# Fitting a nanobody to a DUF6916 protein

The starting design is a 118-residue nanobody, modelled against strands and loops of a DUF6916 domain-containing protein from an Acidobacteriota bacterium. Every structure here, like every gain, loss or tie in binding, is a computed estimate rather than a measurement.

Target sequence: MLDQLTIETFEPLVGTTFWLHTQDETGRRKIQLRLERAAKVMESEAAHLPRNPFSLYFLGPGSIYLEQKIYHLTQEDAFPEGLDIFLVPISKEANGYQYEAVFV

Starting nanobody: QVQLVETGGGLVQPGGSLKLSCAASGSISGIIRMGWYRQAPGKQRELVATMRGDIPFFSEDSVKGRFTISRDNAKNTVYLQMNSLKPEDTAVYYCNAIIFDGPLTDYWGQGTQVTVSS

Folding the sequences together gives this model.
Amino acid sequence: MLDQLTIETFEPLVGTTFWLHTQDETGRRKIQLRLERAAKVMESEAAHLPRNPFSLYFLGPGSIYLEQKIYHLTQEDAFPEGLDIFLVPISKEANGYQYEAVFV
Amino acid sequence: QVQLVETGGGLVQPGGSLKLSCAASGSISGIIRMGWYRQAPGKQRELVATMRGDIPFFSEDSVKGRFTISRDNAKNTVYLQMNSLKPEDTAVYYCNAIIFDGPLTDYWGQGTQVTVSS
């Protein structure tokens, strides 16, 4: 499923909200992530990877640190049923935490 | 079966330096990312620095100015050079690798203690 997606699927979604779905002791929770950027991955080390790998960059709230793992994300228009995306925290910015999802 | 072997931790005075090394071995089809996390007592594990290919990412500007991440692809090894160490850098440092073998799978080392104390 994820291996069939391309960067062109996500480019029109840059600037939109994705919702990360998780659960705590009080029930289900949604965390707002903004898709900031989609970019091609040009890596010599990725020579054996599927053609045309790309990355998505998300900005999440500074009050919540999301550890590296697979999360269920929805986007109201394109992915209302959601995608299971492996997110990696890559920096802490003044306006929140930045995450990368690599699609290979 | 991928194994991560960490070396280079220890006790150092403030202002000192350490170099951490992490080698990946086993059935490795494709390394997407290798890097370092740390966990201080009473805190959650957090990113320090990671490399996707030749591109480094650092958690904060203060780490970027003091720490350098590098790799040796022939050895499937990532290094973290830590300079100008401060007591707040005291933590267990964990190596992490994300490897493509069909799905993306992450692997963690056992950790190496870094203690910065006068």

Residues are numbered sequentially along each chain, not by an antibody scheme. The binder's CDR1 and CDR2 reach the target's strands around Val88, Ile90 and Glu100. CDR3 covers the target's Phe86 and extends to Leu49 and Pro50, while the framework meets the target loop carrying Tyr65 and Gln68. Each trial makes one mutation in the best design so far and is compared with that design.

## Trial 1

Problem: The binder's Phe57, in CDR2, packs against the target's Ile90. True or false: F57I strengthens predicted binding.

Solution: False; predicted binding gets much weaker, and the starting design stays. No reliable pose emerges. Isoleucine is hydrophobic too, but its branched shape probably cannot replace a broad, flat ring.

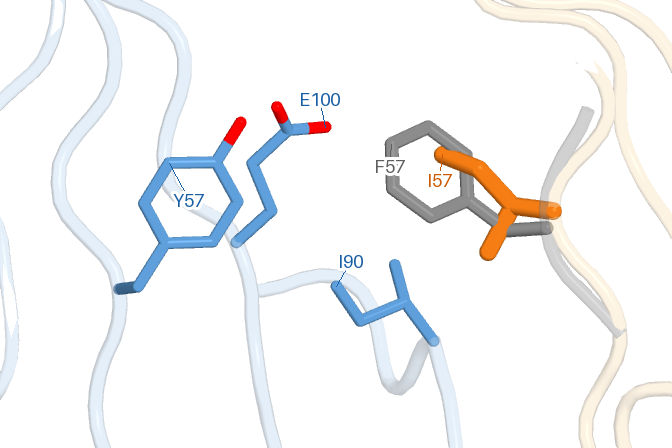
F57I laid onto the earlier pose, with the old side chain gray, the new one orange and the target's Tyr57, Ile90 and Glu100 blue. Throughout, dashed lines are the polar contacts of just the one model drawn; the text follows the consensus of the predictions, so the two can differ.

## Trial 2

Problem: The binder's Asp106, in CDR3, hydrogen-bonds to the target's Gln68 and rests against Phe86. In what direction, if any, would D106F move predicted binding?

Solution: Sharply downward, so it is discarded. The variant cannot be placed with confidence. A large nonpolar ring may fit poorly where a small, charged group sat.

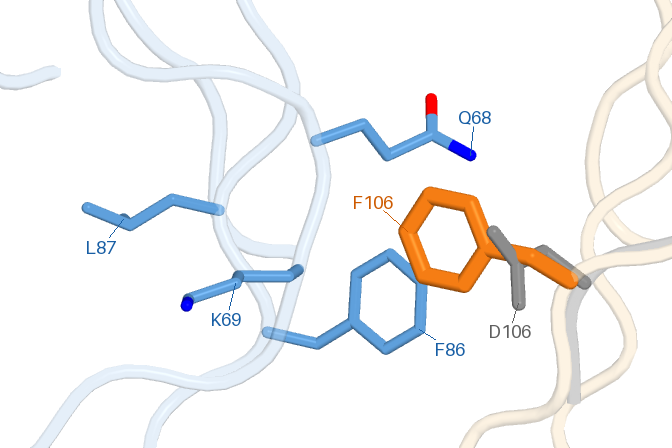
D106F overlaid on the earlier pose, near the target's Gln68 and Phe86.

## Trial 3

Problem: D106L puts leucine in place of the same binder aspartate, beside the target's Gln68 and Phe86. Characterise the predicted outcome.

Solution: Severely impaired binding in the model, again with no dependable pose. Leucine is closer to aspartate in shape, which suggests that polarity or charge matters as well as size. Asp106 stays.

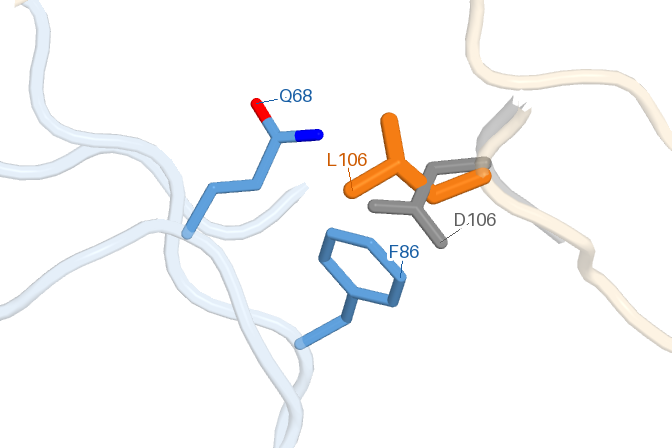
D106L overlaid on the earlier pose, with the target's Gln68 and Phe86.

## Trial 4

Problem: F57R replaces the binder ring lying on the target's Ile90 with arginine. True or false: predicted binding strengthens.

Solution: False; it weakens, and the mutation is dropped. The pose is uncertain, but a flexible, charged side chain is plausibly a poorer cover for hydrophobic Ile90.

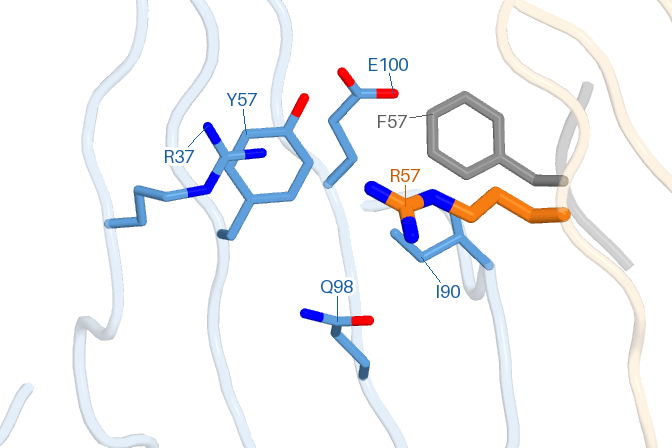
F57R among the target's Tyr57, Ile90 and Glu100.

## Trial 5

Problem: The binder's Leu104, in CDR3, sits against the target's Phe86. Which way, if at all, would L104P move computed binding?

Solution: Downward, so Leu104 remains. No convincing complex forms in the model. Proline has less reach and constrains the backbone, and either could disturb how the loop covers Phe86.

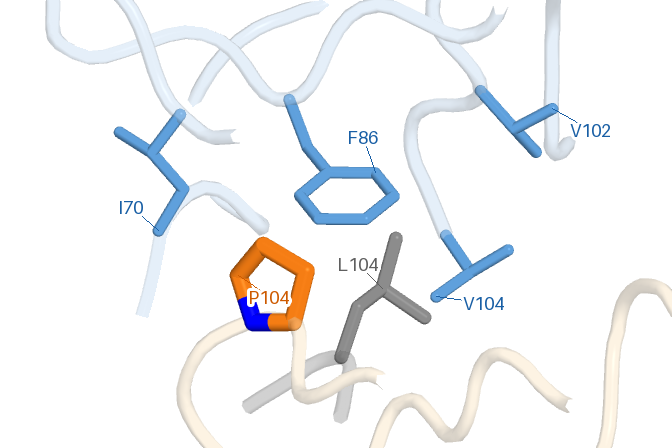
L104P near the target's Ile70, Phe86 and Val102.

## Trial 6

Problem: The binder's Arg33, in CDR1, packs against the target's Val88 and forms a salt bridge with Glu100. Characterise the predicted outcome of R33Q.

Solution: Greatly impaired binding is predicted, with no trustworthy pose, and the mutation is set aside. The shorter glutamine may be unable to span both the nonpolar valine and the glutamate.

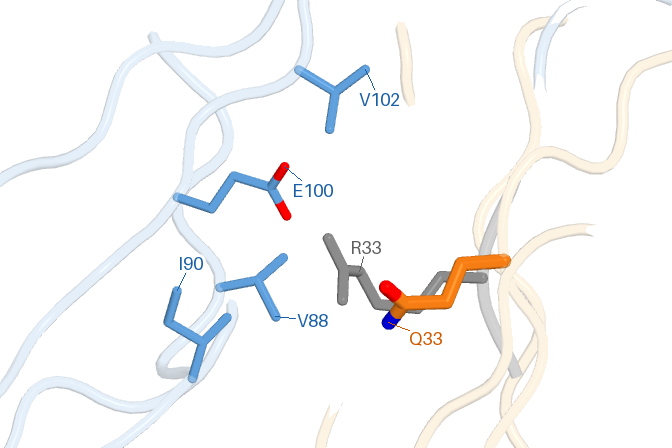
R33Q with the target's Val88, Ile90, Glu100 and Val102.

## Trial 7

Problem: The binder's Ile55, in CDR2, makes no consistent contact with the target. True or false: I55R strengthens predicted binding.

Solution: False; predicted binding gets weaker and the pose becomes uncertain, so Ile55 stays. The contacts do not explain this loss.

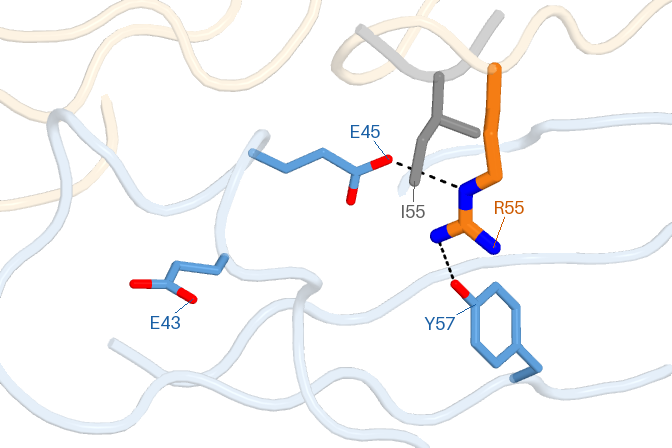
I55R near the target's Glu43, Glu45 and Tyr57.

## Trial 8

Problem: F57M offers methionine where the binder's phenylalanine meets the target's Ile90. In what direction, if any, would predicted binding move?

Solution: Downward, and the starting design holds. The model settles on no clear pose. Methionine is nonpolar but flexible, so the ring's rigid face is probably part of its value.

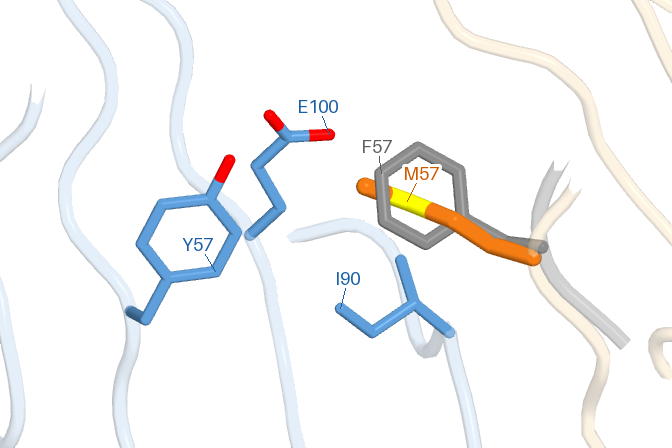
F57M beside the target's Tyr57, Ile90 and Glu100.

## Trial 9

Problem: The binder's Asn96, at the base of CDR3, hydrogen-bonds to the target's Gln68. Characterise the predicted outcome of N96T.

Solution: Greatly improved binding is predicted, and this becomes the best design so far. Thr96 keeps the hydrogen bond and also packs against Gln68, as its hydroxyl and methyl groups allow.

Nearby, the binder's Tyr37 now packs against the target's Glu67, and its hydrogen bond moves to the backbone of Gln68. The binder's Arg45 gains a salt bridge with Glu67, while its Ile32 and Phe100 lose contact with the target's Leu49. The compact threonine may let this target loop settle better against the framework.

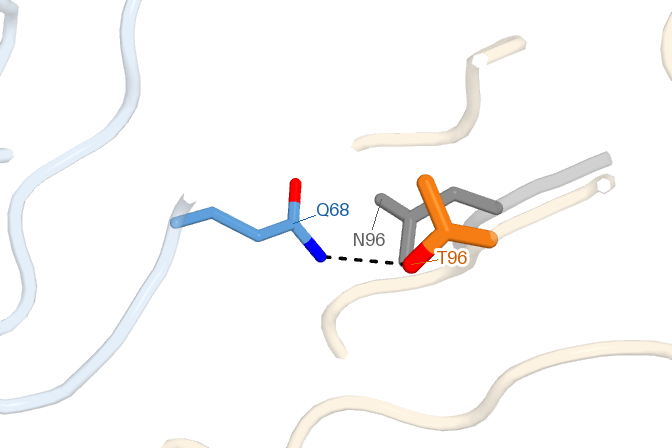
N96T beside the target's Gln68.

## Trial 10

Problem: In the design carrying N96T, the binder's Thr50, in CDR2, only grazes the target's Pro89 and Ile90. True or false: T50L strengthens predicted binding.

Solution: False; predicted binding falls steeply, so Thr50 is kept. Leu50 merely brushes the target's Val88 and Pro89. The binder's Ile32 and Ile98 gain packing on the target's Leu49 and Val88, respectively. However, packing is lost between binder Arg33 and target Val88, binder Tyr37 and target Glu67, and binder Arg52 and target Glu100. The extra bulk seems to displace its neighbours without adding a good contact of its own.

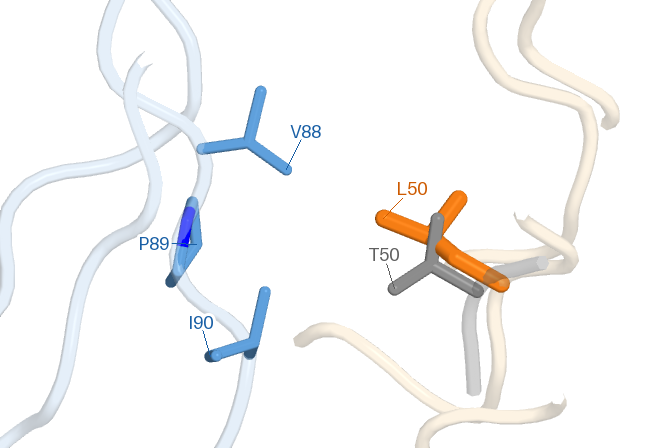
T50L facing the target's Val88, Pro89 and Ile90.

## Trial 11

Problem: The binder's Arg52, in CDR2, packs against the target's Val41, Met42 and Glu100, hydrogen-bonds to its Tyr57 and forms a salt bridge with Glu100. Which way, if at all, would R52V move predicted binding?

Solution: Far downward, with no reliable pose, so Arg52 stays. Valine lacks the reach, charge and hydrogen-bond donors of arginine, so it probably forfeits several interactions at once.

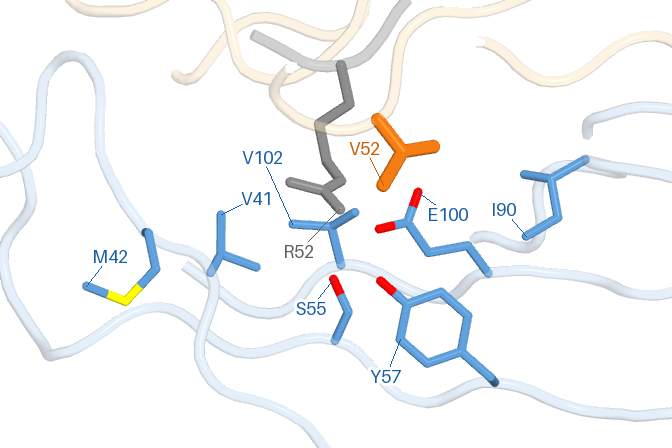
R52V with the target's Val41, Met42, Tyr57 and Glu100.

## Trial 12

Problem: In the best design so far, the binder's Asp106 rests against the target's Phe86 but no longer shows a hydrogen bond to Gln68. Characterise the predicted outcome of D106I.

Solution: Heavily impaired binding is predicted, the placement is uncertain, and the mutation is dropped. That hydrogen bond is therefore unlikely to be the whole story. Aspartate may also support the shape of CDR3 or suit a partly exposed spot.

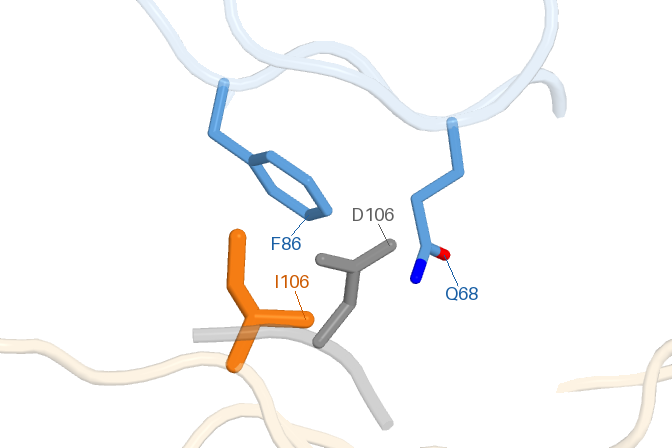
D106I beside the target's Gln68 and Phe86.

## Trial 13

Problem: D106F is tried again, now alongside N96T, replacing the binder aspartate that touches the target's Phe86. True or false: predicted binding strengthens.

Solution: False; it is much weaker, without a credible pose, and Asp106 stays. Pairing two aromatic rings sounds attractive, but this position seems to prefer a small polar residue in either design.

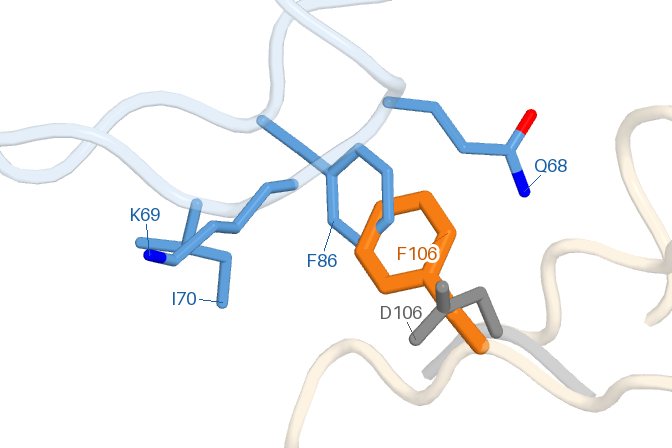
D106F laid onto the earlier pose, near the target's Gln68, Ile70 and Phe86.

## Trial 14

Problem: The binder's Arg33 still packs against the target's Val88 and pairs with Glu100. In what direction, if any, would R33L move computed binding?

Solution: Steeply downward, so it is not kept. Leu33 makes only glancing contact with Val88, and the salt bridge is gone. The binder's Ile32 regains the target's Leu49, but its Trp108 leaves the target's Glu67. Like glutamine, leucine appears too short for this patch.

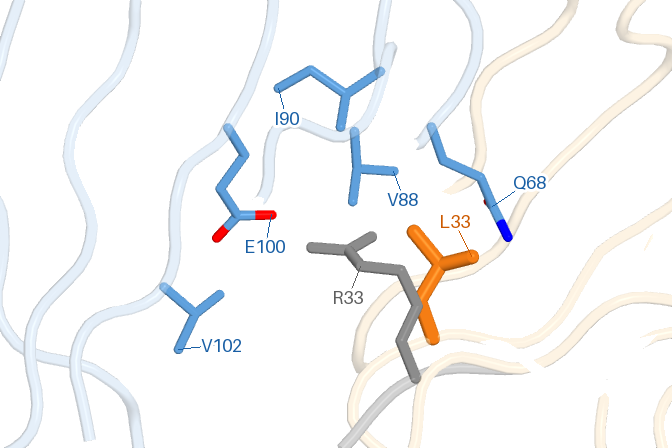
R33L near the target's Val88, Glu100 and Val102.

## Trial 15

Problem: R33W puts tryptophan in place of the binder arginine that spans the target's Val88 and Glu100. Characterise the predicted outcome.

Solution: Essentially unchanged binding in the model, so the best design so far stands. Trp33 packs against the target's Val88, Ile90, Glu100 and Val102. This wider coverage apparently offsets the lost salt bridge, suggesting that a positive charge is not required here.

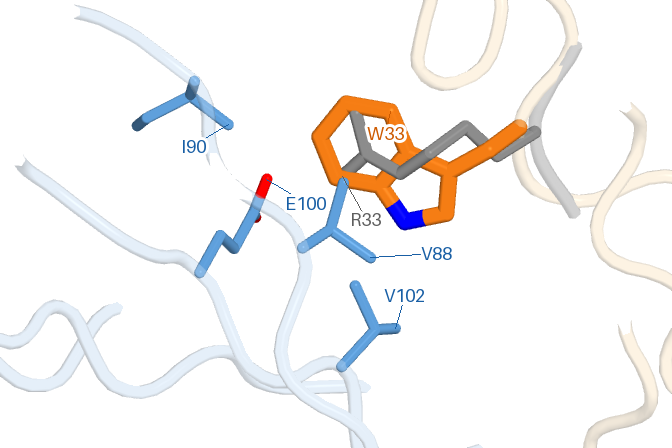
R33W with the target's Val88, Ile90, Glu100 and Val102.

## Trial 16

Problem: The binder's Phe57 still lies on the target's Ile90. True or false: with N96T present, F57I strengthens predicted binding.

Solution: False; predicted binding again drops sharply, and no firm pose emerges. A better fit around the target's Gln68 does not seem to compensate for losing this ring, so Phe57 remains.

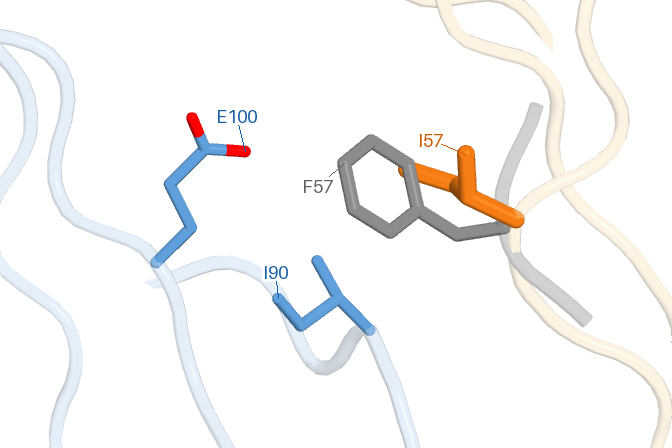
F57I near the target's Ile90 and Glu100.

## Trial 17

Problem: R33Y substitutes tyrosine for the binder arginine that touches the target's Val88 and forms a salt bridge with Glu100. Which way, if at all, would predicted binding move?

Solution: Upward, and R33Y joins N96T in the best design so far. Tyr33 packs against the target's Val88 and Val102 and hydrogen-bonds to Glu100, though the binder's Thr96 loses its packing on the target's Gln68. Tyrosine probably succeeds by combining a ring that covers the valines, as tryptophan does, with a polar tip that reaches the glutamate, as arginine does.

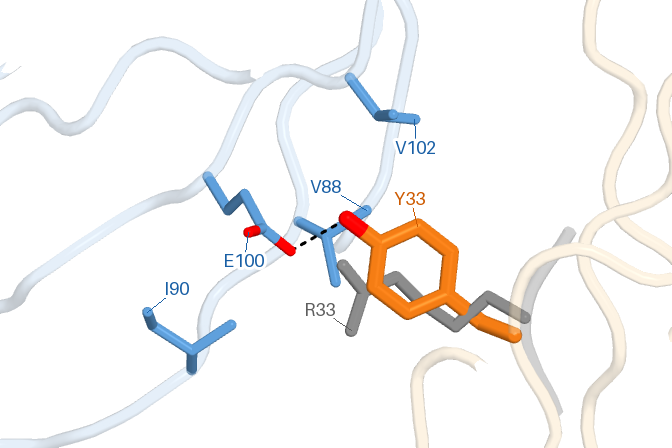
R33Y with the target's Val88, Ile90, Glu100 and Val102.

## Trial 18

Problem: The binder's Phe58, in CDR2, only skims the target's Ile90 and Ser91. Characterise the predicted outcome of F58I.

Solution: Predicted binding is about the same, and the mutation is not carried forward. Ile58 skims the same residues, while the binder's Leu47 gains packing on the target's Pro89. With so little direct contact, this ring probably matters less than its neighbour Phe57.

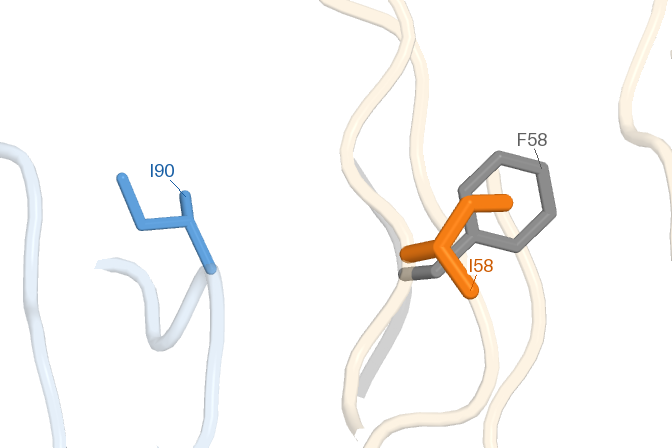
F58I near the target's Ile90.

## Trial 19

Problem: The binder's Ile32, in CDR1, now packs against the target's Met42. True or false: I32L strengthens predicted binding.

Solution: False; predicted binding gets weaker, so Ile32 stays. Leu32 packs against the target's Leu49 and Val102 instead, and the binder's Arg52 loses the target's Val41. The two side chains are the same size, so their different branching may be what draws the binder away from Val41 and Met42.

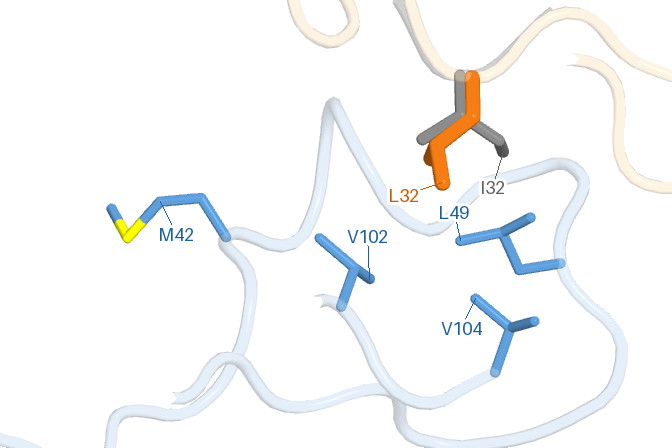
I32L among the target's Met42, Leu49, Val102 and Val104.

## The resulting design

The best design overall carries N96T and R33Y. It is predicted to bind far better than the start, and its interface is modelled with confidence.

Final nanobody: QVQLVETGGGLVQPGGSLKLSCAASGSISGIIYMGWYRQAPGKQRELVATMRGDIPFFSEDSVKGRFTISRDNAKNTVYLQMNSLKPEDTAVYYCTAIIFDGPLTDYWGQGTQVTVSS

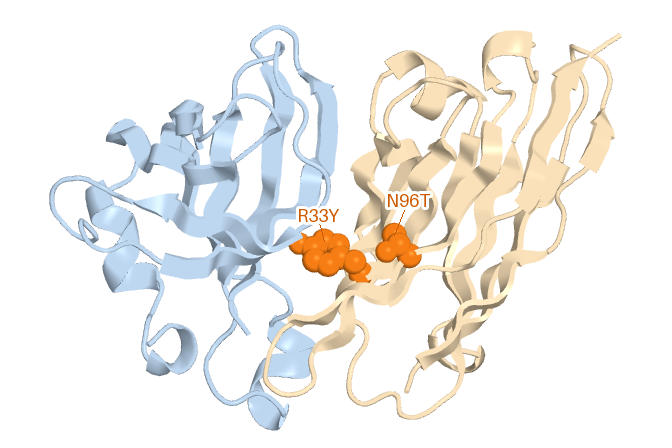
The whole final complex, with the target pale blue, the binder pale orange and the side chains that differ from the start as orange spheres.

## What this target wants from a binder

On the target's strands, the predictions favor a ring with a polar tip at binder position 33, covering Val88 and Val102 while hydrogen-bonding to Glu100. They favor arginine at binder position 52, reaching that same glutamate, and phenylalanine at binder position 57, over the target's Ile90.

At the target's Gln68, they favor a compact hydrogen-bonding threonine at binder position 96, with the binder's Tyr37, Arg45 and Trp108 meeting the same loop. Over the target's Phe86, they favor keeping the binder's Leu104 and small, polar Asp106. Against the target's Met42, they favor isoleucine over leucine at binder position 32.

In the binder, the predictions argue against shorter side chains at 33 and 52, extra bulk at 50, arginine at 55, loss of the ring at 57, proline at 104 and hydrophobic replacements at 106. They favor side chains that match both the shape and the polarity of the patch they face.